# Reading a Minibinder Interface on Dihydrofolate Reductase

Target, dihydrofolate reductase from Gammaproteobacteria (possibly one domain of it): MDISLIVALANERVIGKLGTIPWELSHDMLWFKYHTLNKPIIMGRKTFDSIGKKPLLNRFNIVLSRSLVQNRYASDLVFVSTPEEALWISAKICNYFISEVMVIGGAQIYDLFLPYVNHLYITYINMNVFGDVFFPSYREGEWNEIFTRSYCLFPFVNYTYCFKIFERCVKYYYNL

Starting design, a minibinder of 71 residues: PSEEEEIMIMIAIIRFLIKQLMQLLKAKKKKGDDDDDGEELDEEIERLIRKIRKAIKKLKEMIKKFRKRRR

The two are predicted to dock like this:
């Protein structure tokens, strides 16, 4: 099982402001969909609430929440209380389907799972945004860039953006 | 997770796999029967059916083990 993480960052690693994303980018939405479809995905309860309290279609949704949840085992949606349980479920579905699980946020969830992540799918948006939610810092020396594609959508938007994939140099191997 | 929770998770996984199979079958119907893309899709459908059968077999074993321990 490969544990991956997907995130969109503005300058200074900003990912949000008071539980909201301060930008809207259709190409980032397509990138996100392409890399999460047909995979188990791990998110926090705040992220689940922000997407309308409904599972993302065509993905196996795993929501990490400390609160008690009735009916925690719905079709393609499960609630778990610990990171270990989230990884256990991800490993079970990866035995029968795609061997990659995607951590989709938010910030606290990124912090919890980053030590186990071998691939970073990052959208860099060259935009200065004042925000109070940040992606954890990571050392470039620990990561190899294996994919990059840059876009300039001037005049449609006033900023550039770049999709990158990083691979961890010393990989973590999950054992059940 | 408890044995009952493991069973419920496996059921959720099987339902997800069946949904993925239904999507592949729908995609095959749209592409028609007479192209190379149809042949690749047939192989993917067959692989997914085998995975679903394996998951159902595992679920049956888990239920049998759960009932034996309840004695």
């Amino acid at each position: 099982m490969d544990i991956s993480l997907i995130v969109a960052l503005a300058n200074e690693r900003v990912i949000g402001k008071l539980g909201t994303i301060p930008w809207e980018l259709s190409h980032d939405m397509l990138w996100f969909k392409y890399h999460t479809l047909n995979k188990p995905i791990i998110m926090g309860r705040k992220t689940f609430d922000s997407i309308g309290k409904k599972p993302l279609l065509n993905r196996f949704n795993i929501v990490l929440s400390r609160s008690l949840v009735q009916n925690r085992y719905a079709s393609d949606l499960v609630f778990v209380s610990t990171p270990e349980e989230a990884l256990w479920i991800s490993a079970k579905i990866c035995n029968y389907f795609i061997s990659e699980v995607m951590v989709i946020g938010g910030a606290q969830i990124y912090d919890l799972f980053l030590p186990y992540v071998n691939h970073l799918y990052i959208t860099y948006i060259n935009m200065n945004v004042f925000g109070d939610v940040f992606f954890p810092s990571y050392r470039e020396g620990e990561w190899n860039e294996i994919f990059t594609r840059s876009y300039c959508l001037f005049p449609f938007v006033n900023y550039t953006y770049c999709f990158k994939i990083f691979e961890r140099c010393v990989k973590y191997y999950y054992n059940l | 997770p408890s044995e009952e929770e493991e069973i419920m998770i496996m059921i959720a996984i099987i339902r997800f796999l069946i949904k993925q199979l239904m999507q592949l079958l729908k995609a095959k119907k749209k592409k028609g029967d007479d192209d190379d893309d149809g042949e690749e899709l047939d192989e993917e459908i067959e692989r997914l059916i085998r995975k679903i059968r394996k998951a159902i077999k595992k679920l049956k074993e888990m239920i049998k083990k759960f009932r034996k321990r309840r004695r």

Dihydrofolate reductase regenerates tetrahydrofolate, which cells need to make DNA building blocks. The site studied here combines one face of a target helix (Glu85, Trp88, Ile89, Lys92, Ile93), the loop that follows it (Cys94 to Ile98), and a neighbouring patch around Asn58, Phe60 and Asp76. It is a mixed surface: greasy and aromatic in places, charged at Glu85, Lys92 and Asp76.

In the starting design, binder helix 1 covers most of this. Its Ile9, Ile13 and Phe16 lie against target residues such as Trp88, Ile89, Ile93 and Phe60, while its Lys19 pairs with the target's Asp76. Binder helix 2 meets the target at Tyr96, through Lys51, Lys54 and Ala55.

Structures and effects alike are computed, not measured: each effect comes from comparing the interface scores that a structure prediction model gives two designs. Each step changes the running best, and a replacement is kept only if the result is predicted to bind better.

## Pro1→Arg

Pro1 sits in the loop before binder helix 1 and rests on the target's Trp88. Arginine is longer, flexible and positively charged. Does the Pro1→Arg variant hold on to the target more tightly?

Seemingly not; its predicted grip stays similar, so the running best keeps Pro1. Arg1 lies against the same Trp88. One contact has been traded for its equivalent, which probably explains why so little changes.

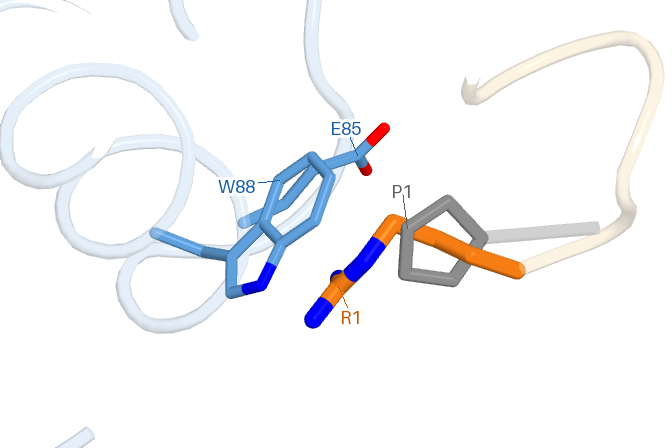
Pro1→Arg, with the old side chain in gray, the new one in orange and the target's Glu85 and Trp88 in blue. Here and below, any dashes link polar atoms that lie close in one sampled model; the text follows the consensus of the predictions, so the two can differ.

## Lys58→Glu

Lys58, on binder helix 2, makes only a faint contact with the target's Tyr96. The replacement reverses its charge, and the target's Lys92 is nearby. Up, down, or flat: predicted binding after Lys58→Glu?

Up, and plainly so. Glu58 now forms a salt bridge with the target's Lys92 and a hydrogen bond to Tyr96. The likely reason is charge: an acid suits a spot beside a target lysine, where a binder lysine does not. Glu58 joins the running best.

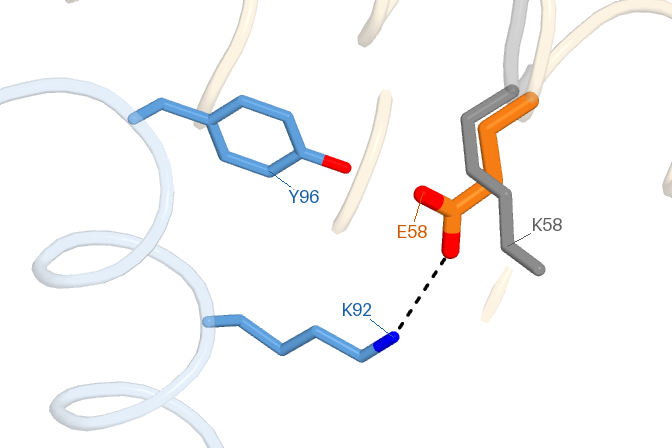
Lys58→Glu beside the target's Lys92 and Tyr96.

## Lys51→His

One stretch further back on binder helix 2, Lys51 lies along the target's Tyr96. Histidine is shorter and carries a ring. For a short answer, if you would be so kind: what is the expected effect of Lys51→His on binding?

It is expected to have no real effect, and Lys51 stays. His51 still lies against Tyr96 and adds a hydrogen bond to that residue's backbone. The contacts alone don't explain why this extra bond brings no predicted gain.

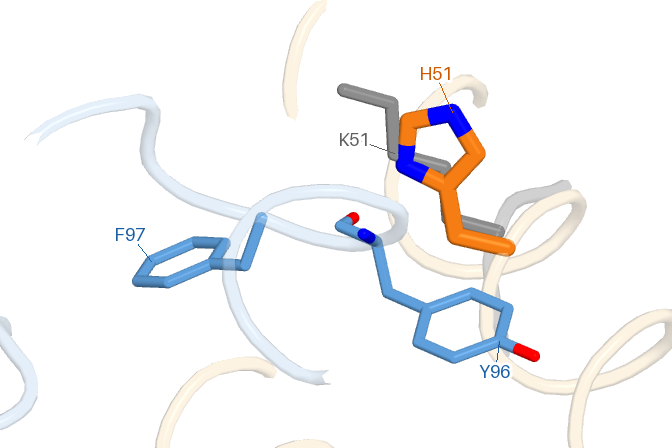
Lys51→His near the target's Tyr96 and Phe97.

## Lys19→His

Lys19, on binder helix 1, has a hydrogen bond to the target's Ser75 and a salt bridge with its Asp76. Comment on whether Lys19→His favours or disfavours binding to the target.

It is predicted to do neither, and Lys19 stays. His19 gives up both partners and forms a hydrogen bond to the target's Asn58 instead. Perhaps one polar contact makes up for the others; either way, the salt bridge looks less essential than it first appears.

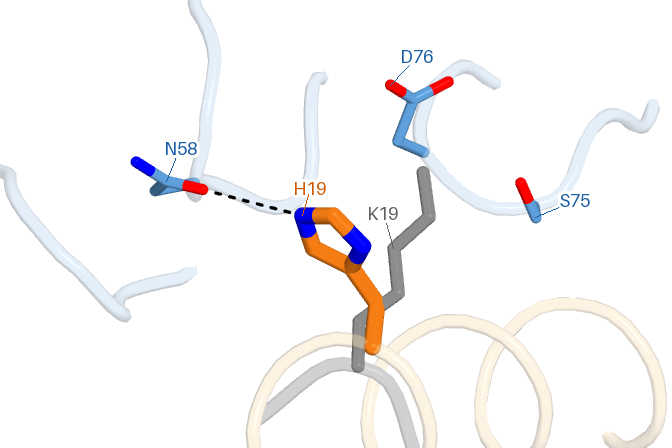
Lys19→His near the target's Asn58, Ser75 and Asp76.

## Glu6→Pro

Glu6 is near the start of binder helix 1, where its side chain lies against the target's Trp88. Proline is compact and rigid. Does the Glu6→Pro variant hold on to the target more tightly?

Seemingly not; its grip is predicted to loosen, and Glu6 stays. Pro6 keeps no steady contact with the target, and the binder's Pro1 loses its own hold on Trp88. Proline fits poorly within a helix, so a disturbed helix start is a reasonable inference.

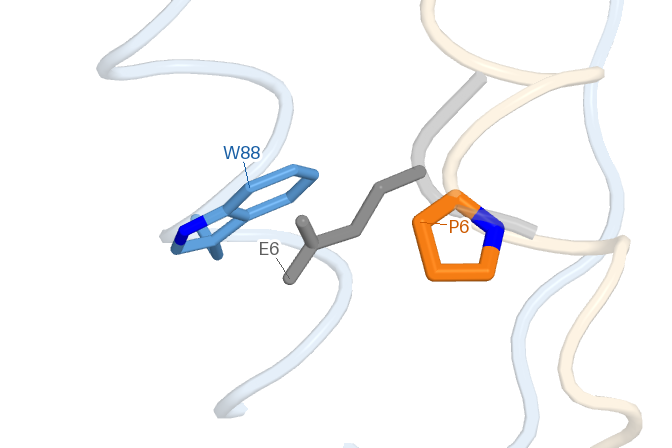
Glu6→Pro near the target's Trp88.

## Ala12→Lys/Glu44→Gln/Lys51→His

Three replacements arrive together. Ala12, on binder helix 1, touches the target's Phe60. Glu44, on helix 2, has no steady partner. Lys51 lies on Tyr96, and its change to histidine has already been seen alone. Up, down, or flat: predicted binding after all three?

Up, plainly. Lys12 still lies against Phe60 and also reaches the backbone of the target's Asn71, Ala74 and Leu77 with hydrogen bonds. Gln44 rests on Phe97. His51 hydrogen-bonds to the backbone of Lys92 and Cys94 and touches Asn95. The whole binder also shifts: its Ile13 gains Ile89 and its Phe16 gains Ile93, while Pro1 moves from Trp88 to Glu85.

A longer, polar reach at position 12 may help, but no variant separates the three. All that can be said is that His51 alone, in the earlier pose, was predicted to change little. All three join the running best.

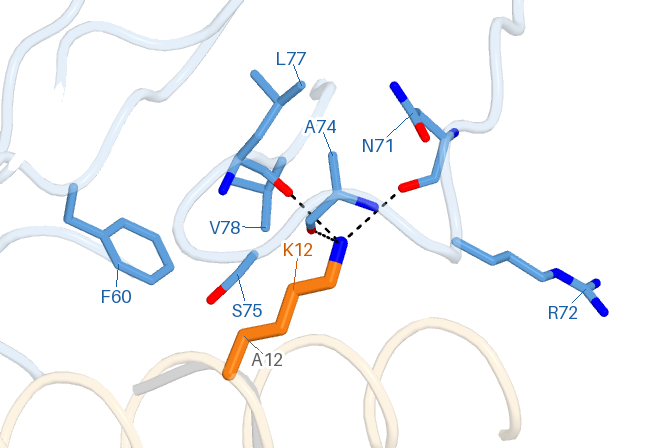
Ala12→Lys, with the target's Phe60, Asn71, Arg72, Ala74, Ser75, Leu77 and Val78.

## Lys19→Glu

Back to Lys19 on binder helix 1, which in the shifted pose keeps its salt bridge with the target's Asp76. This replacement puts acid against acid. What is the expected effect of Lys19→Glu on binding, in brief?

Expected to have no clear effect, so Lys19 stays. Glu19 sits close to Asp76, a pairing of like charges that would normally be unfavourable. With histidine also neutral here, the likeliest reading is that this position contributes little to the predicted binding.

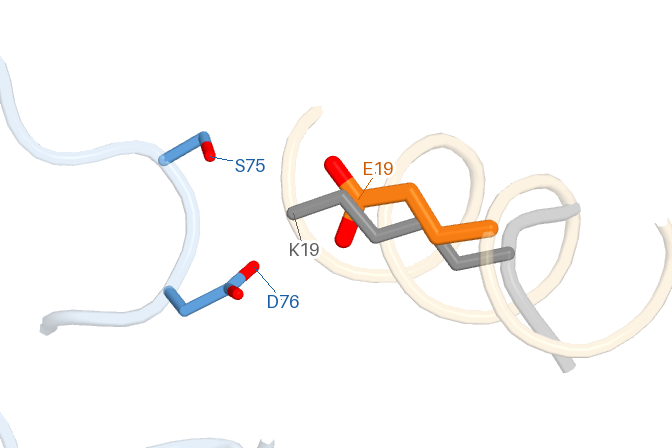
Lys19→Glu near the target's Ser75 and Asp76.

## Phe16→Ile

Phe16, on binder helix 1, is in the thick of the interface, touching the target's Asn38, Arg59, Phe60 and Ile93. Isoleucine is also greasy, but smaller and without a ring. Comment on whether Phe16→Ile favours or disfavours binding to the target.

It is predicted to disfavour binding, and by a large margin. The model no longer settles on a placement it can trust, so there are no new contacts to interpret. Since this is a single replacement, the loss belongs to it, and the missing bulk and aromatic ring are the probable cause. Phe16 stays.

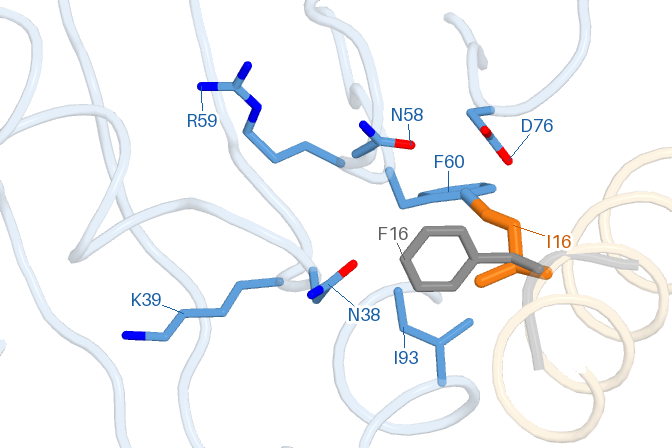
Phe16→Ile, with the target's Asn38, Lys39, Asn58, Arg59, Phe60, Asp76 and Ile93.

## Glu5→Ser

Glu5 opens binder helix 1 and, in the running best, has no steady partner on the target. Serine is smaller and uncharged. Does the Glu5→Ser variant hold on to the target more tightly?

Seemingly not; its predicted grip stays similar, and Glu5 stays. Ser5 has no steady partner either. With nothing lost or gained at the interface, a flat result is unsurprising.

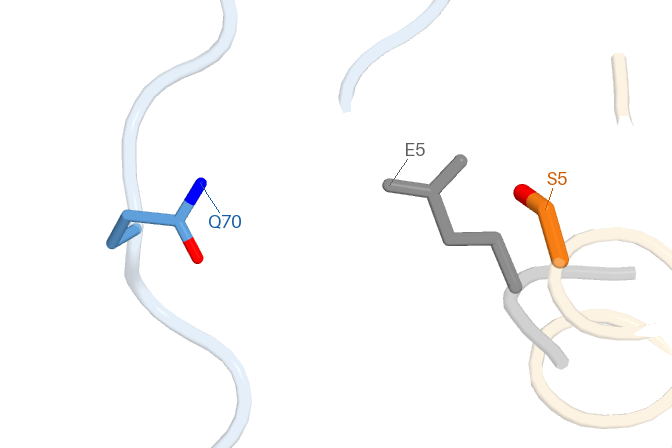
Glu5→Ser, with the target's Gln70.

## Phe16→Tyr/Lys19→Asn/Arg47→Tyr

Phe16 returns, this time keeping its ring but gaining a hydroxyl. Lys19, still paired with the target's Asp76, becomes a shorter, neutral asparagine. Arg47, on binder helix 2, lies on the target's Tyr96 and becomes tyrosine. Up, down, or flat: predicted binding after this trio?

Down, and by a large margin; none of the three is kept. Tyr16 hydrogen-bonds to the backbone of the target's Asn38 but no longer meets Ile93. Asn19 and Tyr47 make only weak contacts. The binder shifts again: its Glu6 and Ile9 reach Trp88, but Ile13 loses Lys92, Leu17 loses Ile93 and Gln44 loses Phe97.

The added polar group at position 16 may fit badly among greasy neighbours, yet the trio is never taken apart, so the blame cannot be assigned.

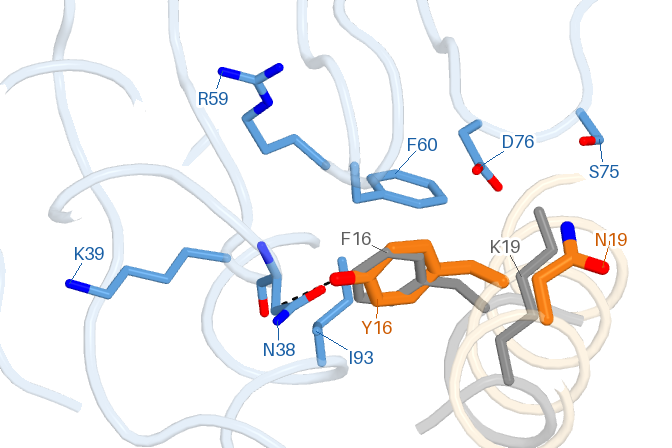
Phe16→Tyr/Lys19→Asn, with the target's Asn38, Lys39, Arg59, Phe60, Ser75, Asp76 and Ile93.

## Arg47→Asp

Arg47 on binder helix 2, still lying on the target's Tyr96, is now changed by itself to a short acid. A brief answer for the report, please: what is the expected effect of Arg47→Asp on binding?

It is expected to enhance binding, plainly. Asp47 hydrogen-bonds to the backbone of Tyr96 and rests against Phe97, while the binder's Glu43 also comes to touch Phe97. A plausible reason is that a short polar side chain suits this exposed stretch of target backbone better than a long arginine does. Asp47 joins the running best.

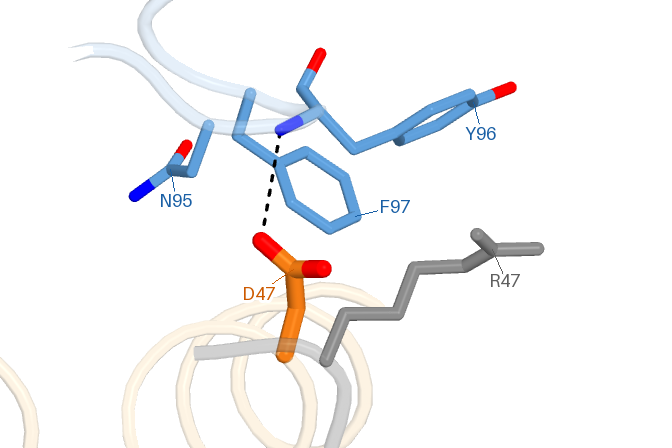
Arg47→Asp near the target's Asn95, Tyr96 and Phe97.

## Gln20→Tyr/Glu39→Lys/Ala55→Leu

Gln20, on binder helix 1, touches the target's Asn38. Glu39 and Ala55, both on helix 2, have no steady partners. The replacements bring a large ring, a reversed charge and a bigger greasy side chain. Comment on whether the set favours or disfavours binding to the target.

It is predicted to favour binding, plainly, and all three join the running best. Tyr20 keeps Asn38 and adds Ile98; Leu55 now lies against Lys92; Lys39 still touches nothing steadily. Nearby, the binder's Asp47 exchanges its bond to the Tyr96 backbone for one to Asn95. The extra non-polar surface at positions 20 and 55 is a likely source of the gain, though the set is not separated.

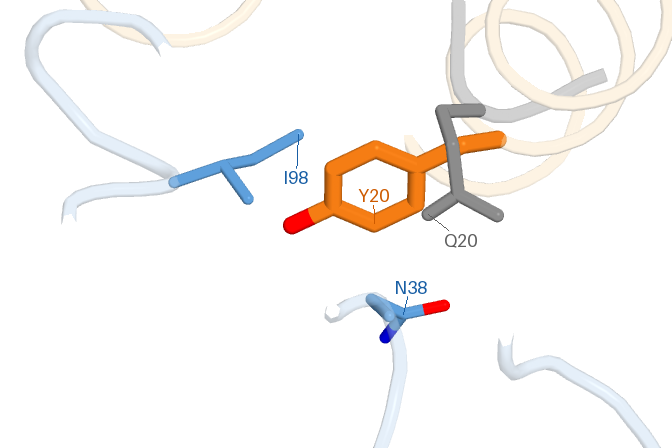
Gln20→Tyr near the target's Asn38 and Ile98.

## Ile9→Phe/Phe16→Met/Glu58→Ser

On binder helix 1, Ile9 touches the target's Ile89, and Phe16 spans Asn38, Arg59, Phe60, Asp76 and Ile93. On helix 2, Glu58 holds its salt bridge with Lys92. All three change at once. Does this variant hold on to the target more tightly?

Seemingly not; its grip is predicted to loosen, and the running best is unchanged. Phe9 spreads over Val78, Val80, Glu85 and Ile89, but Met16 keeps only Phe60 and Asp76 while picking up Val78, and Ser58 touches nothing steadily. The lost salt bridge is one probable cost, although the shares of the three cannot be told apart.

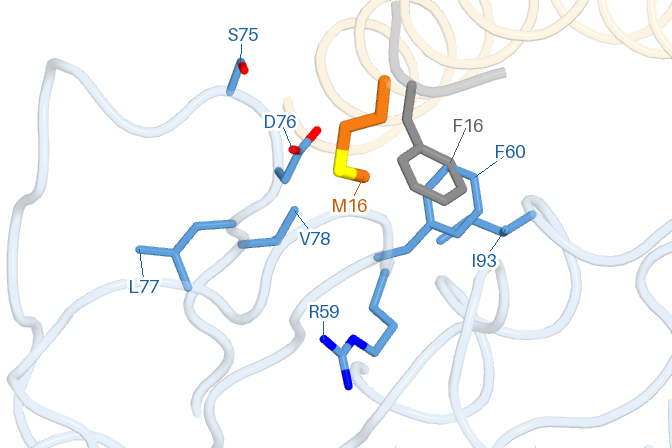
Phe16→Met, with the target's Arg59, Phe60, Ser75, Asp76, Leu77, Val78 and Ile93.

## Glu6→Asn

Glu6 on binder helix 1 again lies against the target's Trp88. Asparagine is a little shorter and has no charge. Up, down, or flat: predicted binding after Glu6→Asn?

Flat, so Glu6 stays. Asn6 rests on the same Trp88. Here the charge seems to matter little; unlike proline, asparagine keeps the contact.

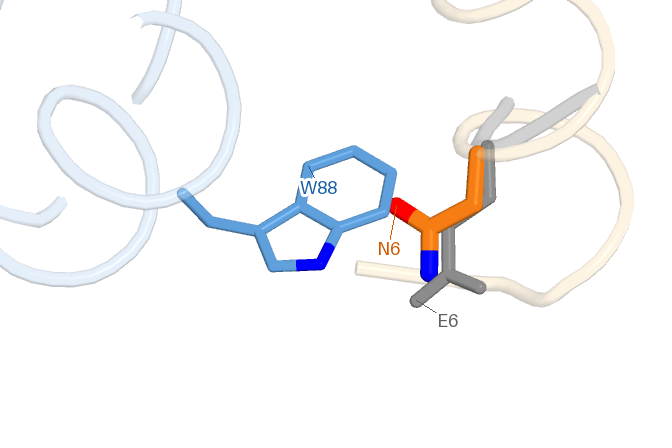
Glu6→Asn near the target's Trp88.

## Glu40→Met/Glu43→Leu/Leu55→Ile

All three positions are on binder helix 2. Glu40 has no steady partner, Glu43 touches the target's Phe97, and Leu55 lies against Lys92. Each becomes, or remains, greasy. What is the expected effect of the set on binding?

Expected to have no clear effect, and none is kept. Met40 and Leu43 both rest on Phe97, and Ile55 stays on Lys92, while the binder's Phe16 loses its touch on Asp76. Leucine and isoleucine are so alike that little change at position 55 would be natural. Why the added contact with Phe97 brings no gain is not clear from the contacts.

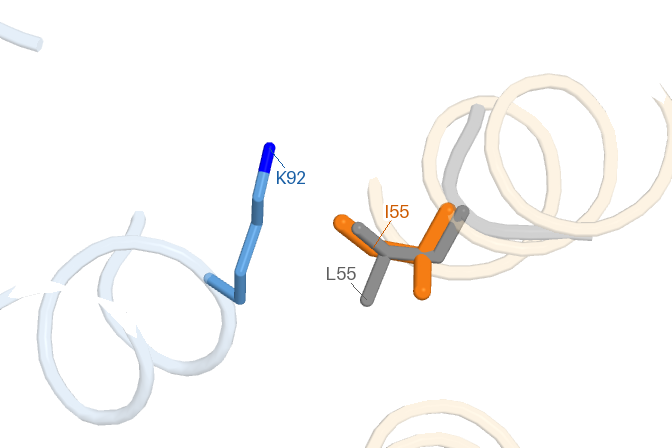
Leu55→Ile near the target's Lys92.

## Glu40→Tyr

Glu40 on binder helix 2, without a steady partner, is now replaced alone, by a large aromatic residue. Comment on whether Glu40→Tyr favours or disfavours binding to the target.

It is predicted to do neither, and Glu40 stays. Tyr40 does reach the target's Phe97, but that ring is already covered by the binder's Glu43, Gln44 and Asp47, so another neighbour may add little.

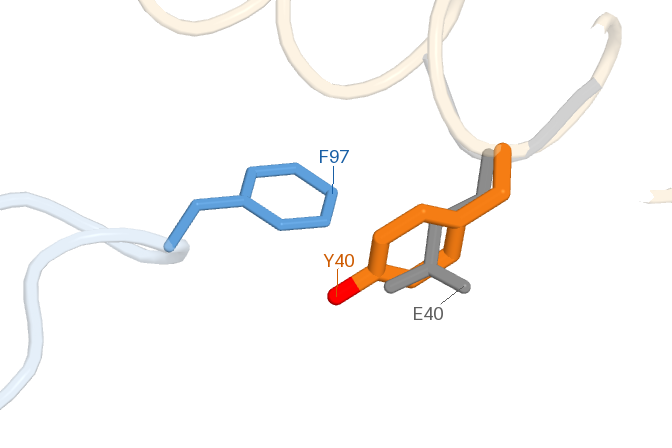
Glu40→Tyr near the target's Phe97.

## The best design

The overall best is therefore the design reached with Gln20→Tyr/Glu39→Lys/Ala55→Leu, which also carries Ala12→Lys, Glu44→Gln, Arg47→Asp, Lys51→His and Lys58→Glu. It is predicted to bind far better than the starting design, though whether it binds in reality is unknown.

Final design: PSEEEEIMIMIKIIRFLIKYLMQLLKAKKKKGDDDDDGKELDEQIEDLIRHIRKLIKELKEMIKKFRKRRR

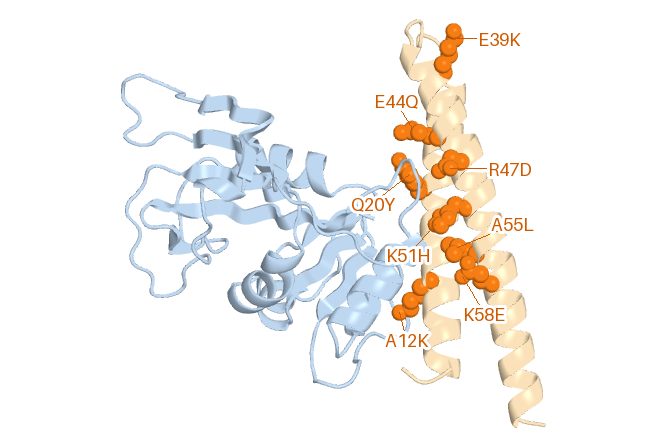
The whole final complex, with the target in pale blue, the binder in pale orange and the side chains that differ from the start as orange spheres.

## What this target wants from a binder

The predictions favor a greasy ridge on binder helix 1, with Ile9, Ile13 and Phe16 set against the target's Phe60, Ile89 and Ile93. Position 16 is the most sensitive one tested. Isoleucine alone is predicted to be very costly there, and tyrosine and methionine appear only in losing combinations, so phenylalanine is the safe choice.

On helix 2, they favor matching the target's charge and exposed backbone. Glutamate at 58 answers Lys92, and a short aspartate at 47 suits the loop around Asn95 to Phe97; each is predicted to help by itself. Lysine at 12, histidine at 51, tyrosine at 20 and leucine at 55 all make sensible contacts, but their gains came in groups, so their separate worth stays open.

Other places are forgiving. Positions 1 and 5 tolerate the changes tried, position 19 accepts lysine, histidine or glutamate alike, and position 6 takes glutamate or asparagine. What to avoid is proline at 6, a lost ring at 16, and the assumption that every new contact pays: extra cover on Phe97 from position 40 is predicted to add nothing clear.